Interviewer: The target is an HTH marR-type domain-containing protein from Levilactobacillus: MVKHEQLQELTRIYGLVTQCYNQPLAELSLNLPQCQLLTYVAGEELSVAQAAQKLGFSATRTSNLVVDLCKRGYLSQRVATKDRRRRYLTLTVLGQKKLDLIQKKLPATLDATLQQLQRAGE

The starting nanobody, numbered sequentially along its chain, is: QWQLVESGGGLVQAGGSLRLSCTASGFTFSDLDFGWYRQTAGNEREWVAFIDTKGNTAYADSVKGRFTISRDNAKNTVYLQMNSLKPEDTAVYYCAASDADEAGPSHWGQGTPVTVSS

This is the structural model for those sequences.
């Protein structure tokens, strides 16, 4: 069972992260899960199942998120080279432009926030 | 005053082709990215195709290989060539323009209806 102090610290960490993202994402009509998925897909080849694991979501919730981002034009699915029965997620040109805008709008205090999170883990 | 005007929609048999045009005025055309979106009754608009200022393109999975977006900067016109049309392609098609610094389309046309009969 998680201790009260652990719950308070997790809540504080989440608050620091959301403070960094709230304004930039609102300006871009995105929420944090959408931003996370775009970020993960930019970094590596992922199936929907692998994306669900990284997000900590159910397969259904992740699939709905993927469908929404495809309808917006940010994601596409392609057949995986190693297992042709599996599809992987890719960014479109529009999806990459969206990520570039997120990076441009993130606050100047991001380094300080990351240092706070690293120190909390010590 | 900016304006986007779509044309070329209509009724076509499944397997047929249509070419949609979108003429832009009141913009610096060569500075804008363009996209095509479509909407069926009771649903949100969905992205179909995108073209940037340099001519790079992207397509929704459902139309890839069948649709081609292109632009003619001399005519201030964006095109959507739609081949191998299916009944599922029936929708109102919208042209949209966006600035490079915007989070998505900021300007929309009035829409042109496309009906694909079986």
């Amino acid at each position: 069972m998680v201790k009260h102090e652990q719950l308070q610290e997790l809540t504080r960490i989440y608050g620091l992260v959301t403070q960094c993202y709230n304004q930039p994402l609102a300006e871009l009509s995105l929420n944090l899960p959408q931003c996370q998925l775009l970020t993960y897909v930019a970094g590596e080849e992922l199936s929907v199942a692998q994306a669900a694991q990284k997000l900590g979501f159910s397969a259904t919730r992740t699939s709905n998120l993927v469908v929404d981002l495809c309808k917006r034009g940010y994601l596409s699915q392609r057949v995986a080279t190693k297992d042709r029965r599996r599809r992987y997620l890719t960014l479109t040109v529009l999806g990459q432009k969206k990520l570039d805008l997120i990076q441009k709008k993130l606050p100047a205090t991001l380094d300080a926030t990351l240092q706070q999170l690293q120190r909390a883990g010590e | 005053q900016w304006q986007l005007v779509e044309s070329g929609g209509g009724l076509v048999q499944a397997g047929g082709s249509l070419r949609l045009s979108c003429t832009a005025s009141g913009f610096t055309f060569s500075d804008l990215d363009f996209g095509w979106y479509r909407q069926t009754a009771g649903n949100e608009r969905e992205w179909v195709a995108f073209i940037d200022t340099k001519g790079n393109t992207a397509y929704a999975d459902s139309v890839k290989g069948r649709f081609t977006i292109s632009r003619d900067n001399a005519k201030n016109t964006v095109y959507l060539q739609m081949n191998s049309l299916k009944p599922e392609d029936t929708a109102v098609y919208y042209c949209a323009a966006s600035d490079a610094d915007e989070a998505g389309p900021s300007h929309w046309g009035q829409g042109t209806p496309v009906t694909v009969s079986s």

Designer: All structures and binding effects here are computed, not measured in a laboratory.

Interviewer: The first step is D99Y, in the binder's CDR3. What happens?

Designer: Predicted binding is about the same, so the starting design stays the reference. Neither aspartate nor tyrosine makes a steady contact with the target, which probably explains why such a different side chain is tolerated.

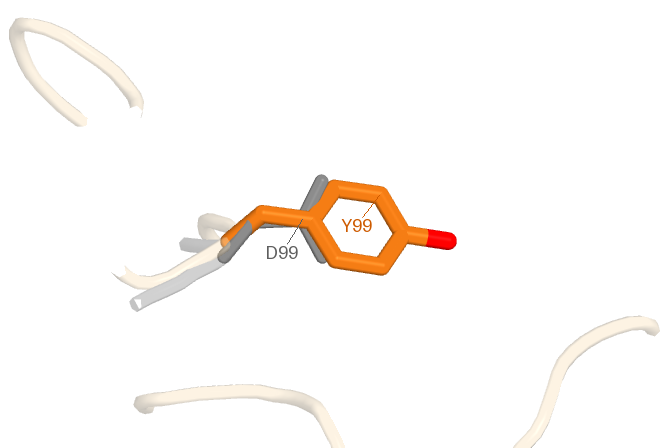
Close-up of D99Y, with the old side chain gray and the new one orange; target residues, blue in close-ups, are too distant to appear here. Here and below, any dashes link polar atoms that lie close in one sampled model; the text counts only contacts that most of the models share.

Interviewer: What about D52Q, in CDR2?

Designer: The variant is predicted to bind more weakly and is dropped. Binder D52 lies against target K97, whereas the glutamine variant cannot be placed reliably on the target. Its contacts are therefore unknown, but losing a negative charge beside that lysine is a plausible cost.

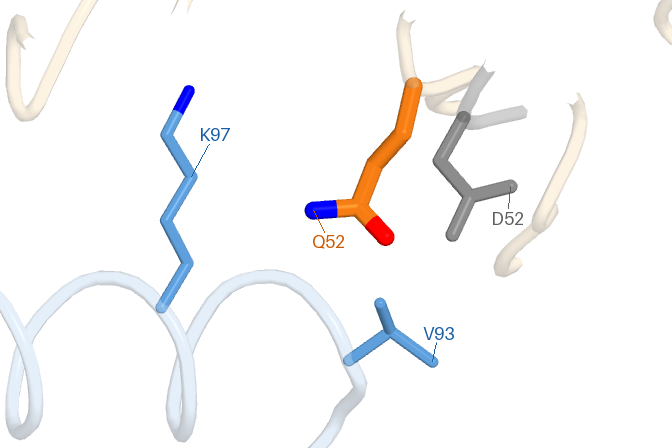
D52Q with target residues V93 and K97.

Interviewer: And D101S, in CDR3?

Designer: Modelled binding is essentially unchanged, and the reference stands. Binder D101 forms a salt bridge with target K104, while serine only grazes target L101. That salt bridge seems to contribute little, as often happens when charges can interact with water instead.

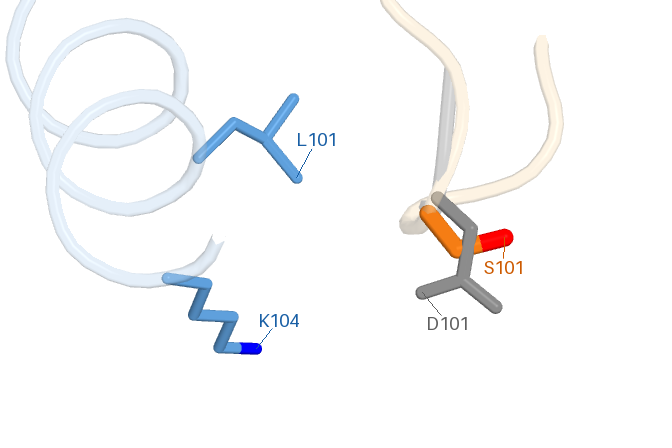
D101S with target residues L101 and K104.

Interviewer: How does N56R, in CDR2, fare?

Designer: It is predicted to bind far more tightly and becomes the reference. The asparagine has no stable contact, but arginine rests against V93, on a target helix. It also comes near target K97, another positive charge. My inference is that the long side chain covers enough of the hydrophobic valine to outweigh any repulsion.

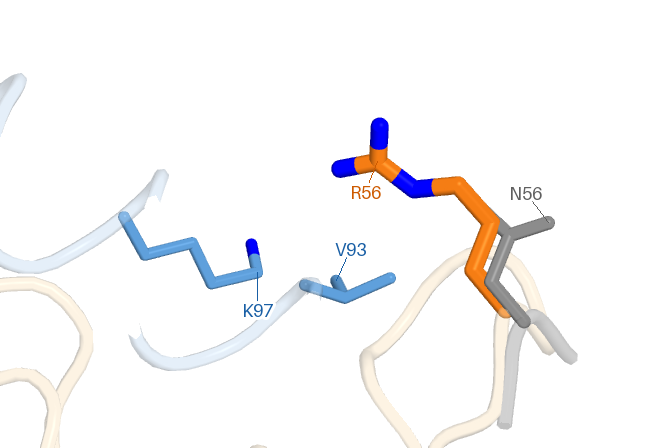
N56R with target residues V93 and K97.

Interviewer: With R56 in place, what does G104E in CDR3 do?

Designer: This design is predicted to bind more weakly, so glycine stays. G104 only brushes target Y74 and L94. Glutamate adds salt bridges to target R72 and K98 and a hydrogen bond to Y74, but a salt bridge that the reference has between binder D52 and target K97 disappears. Fitting a side chain here may disturb the surrounding interface more than the new bonds repay.

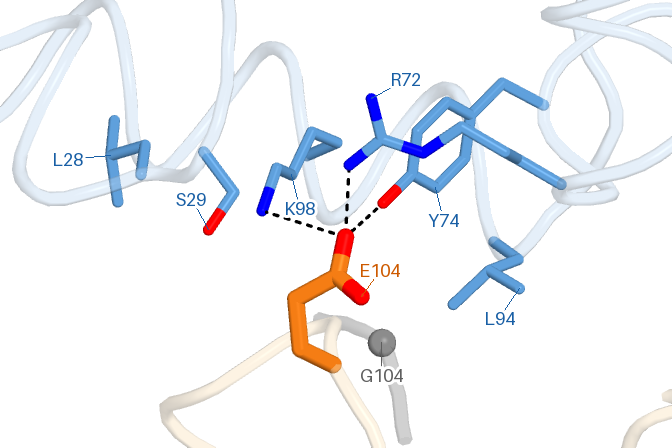
G104E with target residues including R72, Y74, L94 and K98.

Interviewer: What comes of E102D, in the same loop?

Designer: The binder is expected to bind more weakly, and the mutation is not kept. Glutamate lightly touches target E27 and L101; aspartate, one carbon shorter with the same charge, touches only L101. Such faint contacts do not really explain the result.

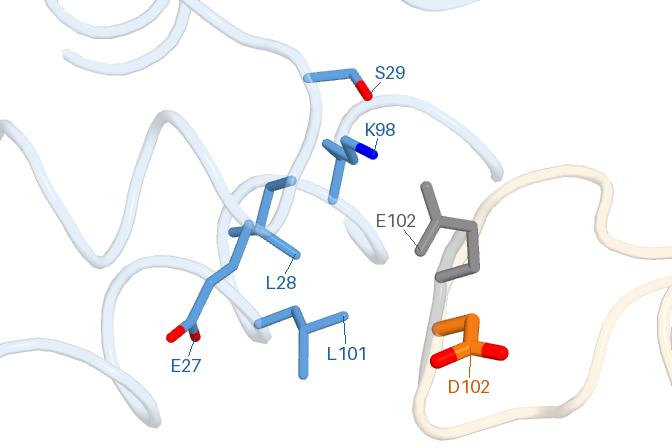
E102D with target residues E27, L28, S29, K98 and L101.

Interviewer: And R56G, back in CDR2?

Designer: It is predicted to bind far more weakly, so R56 remains. Glycine has no side chain to lay against target V93, and the variant has no dependable modelled placement. Together with the asparagine result, this suggests that reaching the valine matters, although glycine might also loosen the loop.

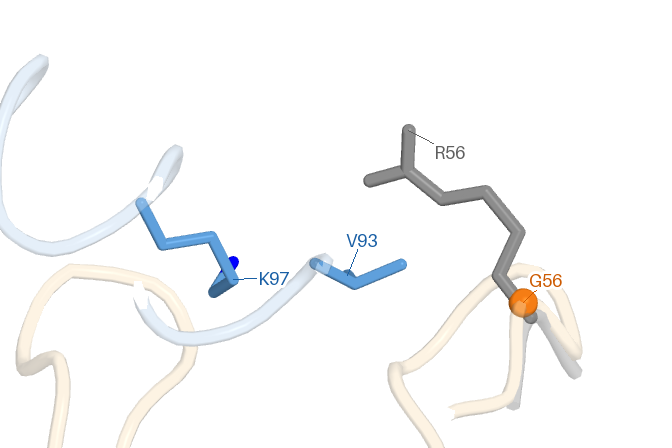
R56G with target residues V93 and K97.

Interviewer: The next step is A58S, also in CDR2. What is the result?

Designer: The design is predicted to bind more tightly, and S58 joins R56 in the reference. Alanine only skims target T92 and V93. Serine sits against T92 and hydrogen-bonds to the backbone of V93. Elsewhere, binder D52 gains contact with target V93, and binder D61 settles against target Q77. The hydroxyl probably helps by reaching a backbone partner while adding little bulk.

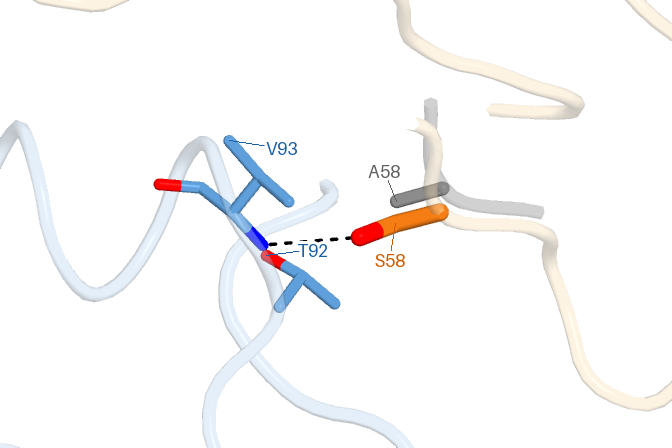
A58S with target residues T92 and V93.

Interviewer: How does E102D behave on this reference?

Designer: This time predicted binding hardly moves, and E102 is retained. In this reference, the glutamate hydrogen-bonds to target S29 and holds target K98 through a salt bridge and a backbone hydrogen bond. Aspartate loses the S29 bond but keeps both links to K98, which may be enough. The same mutation can thus fare differently in closely related designs.

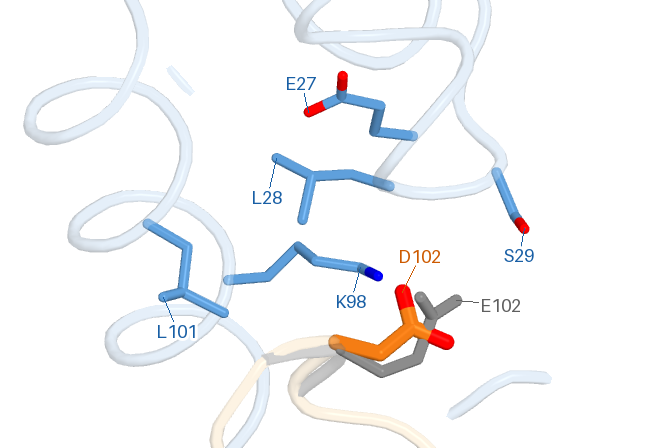
E102D in the S58 design, with target residues E27, L28, S29, K98 and L101.

Interviewer: And G104E on this reference?

Designer: Again it is predicted to bind more weakly and is set aside. As before, glutamate replaces glycine's light contacts with bonds to target R72, Y74 and K98. Binder D52 loses its salt bridge to target K97, and binder E102 loses both links to K98. The new acid may compete for that lysine, or the loop may need glycine's backbone freedom.

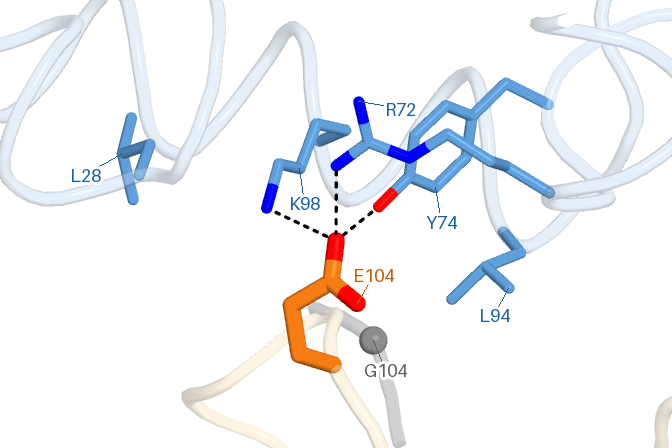
G104E in the S58 design, with target residues L28, R72, Y74, L94 and K98.

Interviewer: What about its CDR3 neighbour, with A103E?

Designer: That variant is predicted to bind far more weakly, so alanine stays. A103 nestles against target K97, K98 and L101, while its backbone hydrogen-bonds to target Y74. Glutamate trades all this for contact with target L28 and a hydrogen bond to that residue's backbone. Binder E102 also loses its links to K98, and framework E46 leaves target K71. A long, charged side chain probably cannot fit where the methyl group sits.

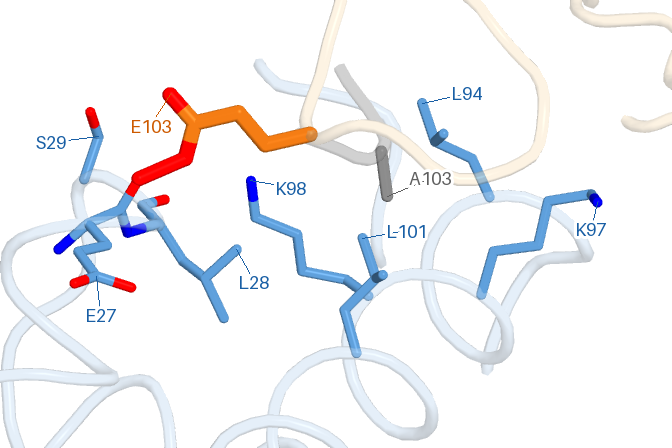
A103E with target residues including L28, K97, K98 and L101.

Interviewer: What does A100H do in that loop?

Designer: Computed binding is about level, leaving the reference as it is. Alanine and histidine both make only glancing contact with target L101, so the ring apparently finds little to gain or disrupt.

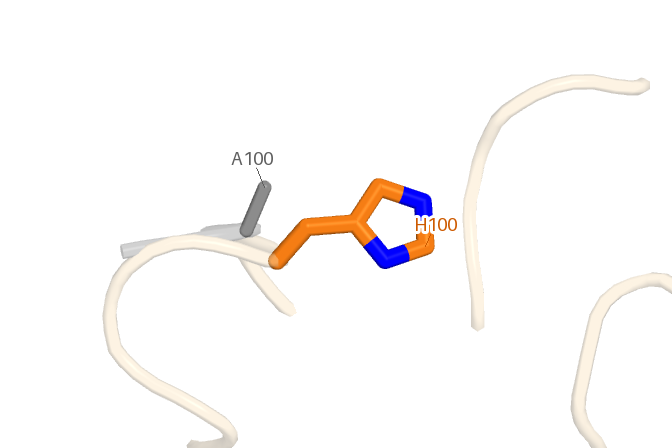
A100H, with no target residue near enough to be drawn.

Interviewer: And S58R, in CDR2?

Designer: The prediction is that it binds far more weakly, and serine is kept. S58 fits against target T92 and bonds to the V93 backbone; with arginine, no trustworthy arrangement of the complex emerges. Since alanine is accommodated and serine is favored, I suspect arginine is too large for the space.

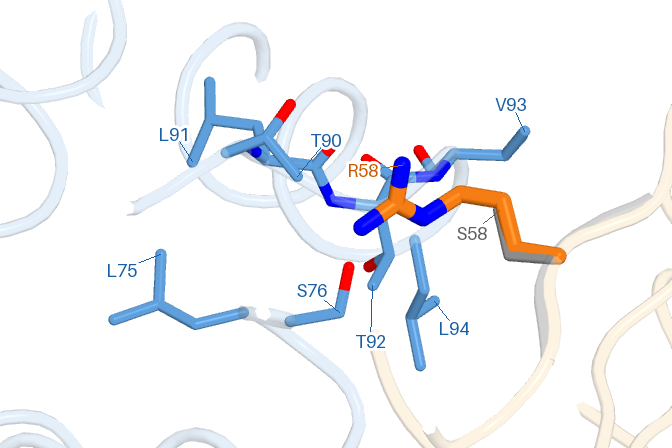
S58R laid onto the earlier design's pose, with target residues including L75, S76, T92 and V93.

Interviewer: How about F50M, also in CDR2?

Designer: With methionine, the design is predicted to bind more weakly, so F50 stays. The phenylalanine ring spans target V93, L94 and K97. Methionine keeps the first two but misses K97, and the salt bridge from binder E102 to target K98 is lost too. A broad, rigid ring seems to cover this patch better than a flexible hydrophobic chain.

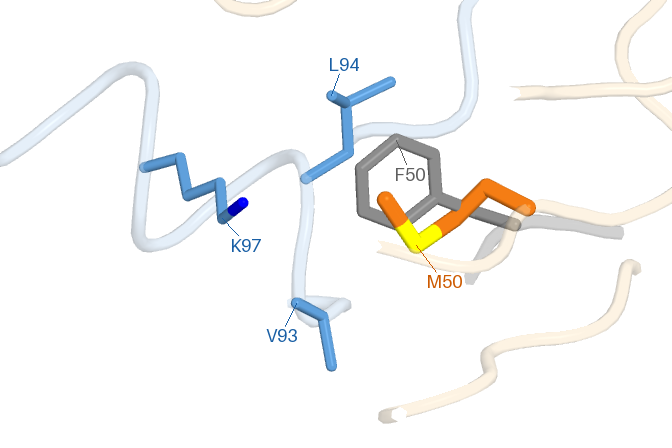
F50M with target residues V93, L94 and K97.

Interviewer: What happens with A103S, in CDR3?

Designer: It is modelled to bind more weakly and is not carried forward. Of alanine's contacts with target Y74, K97, K98 and L101, serine keeps only K98. Binder D52 and E102 also lose their salt bridges. A hydroxyl may be poorly suited to a spot lined by leucine and the hydrocarbon stems of lysines, which would fit the larger penalty for glutamate.

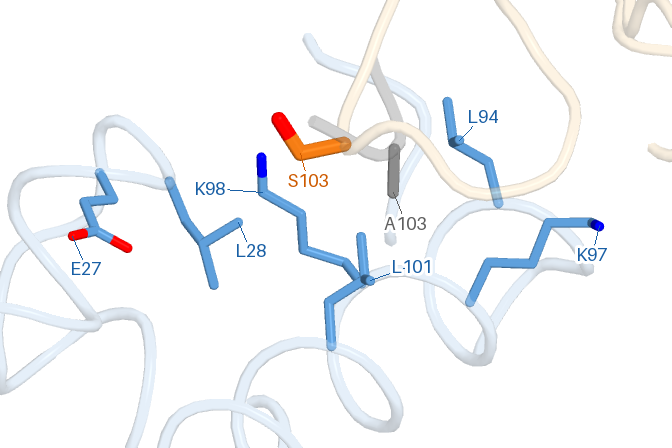
A103S with target residues including K97, K98 and L101.

Interviewer: And S98I, near the start of CDR3?

Designer: This mutation is predicted to make the binder bind more tightly, and it enters the reference. Both serine and isoleucine merely brush target L94, and binder D52 loses its contact with target V93, so the contacts do not account for the gain. Isoleucine might support the loop's shape, but that is conjecture.

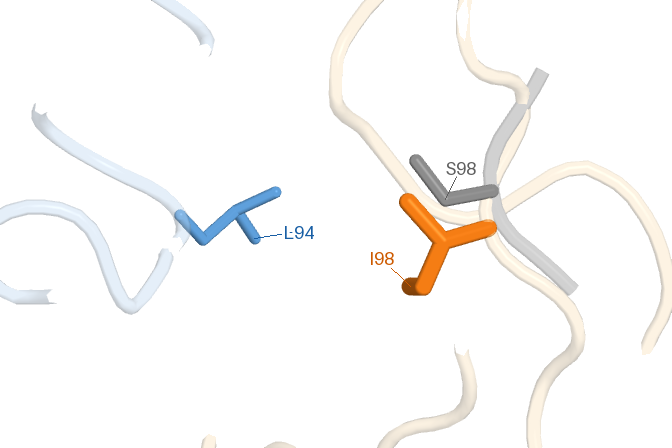
S98I with target residue L94.

Interviewer: Which design comes out best overall?

Designer: The one carrying N56R, A58S and S98I. It is predicted to bind far more tightly than the start, and its interface is modelled with confidence. Its sequence is: QWQLVESGGGLVQAGGSLRLSCTASGFTFSDLDFGWYRQTAGNEREWVAFIDTKGRTSYADSVKGRFTISRDNAKNTVYLQMNSLKPEDTAVYYCAAIDADEAGPSHWGQGTPVTVSS

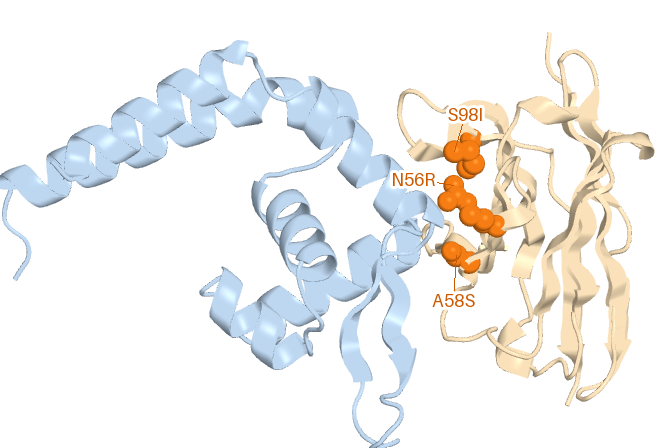
The whole final complex, with the target pale blue, the binder pale orange and the side chains that differ from the start as orange spheres.

Interviewer: What does this target want from a binder?

Designer: The predictions favor close coverage of the target stretch from T92 to L101. In the binder's CDR2, that means an aromatic ring at 50, an acid at 52 beside target K97, a long arginine at 56 over target V93, and a small hydroxyl at 58 to reach the backbone. In CDR3, they favor isoleucine at 98, alanine at 103 and glycine at 104, with glutamate the safer acid at 102.

Binder D33 also pairs with target K97, while framework E46, W47, D61 and K64 hold the region around target K71, S76 and Q77, though no step tests them. Binder positions 99 to 101 each tolerate the one substitution tried.

The predictions argue against bulk at binder position 58, glycine at 56, polar side chains at 103 and glutamate at 104, where new salt bridges come at the expense of existing ones.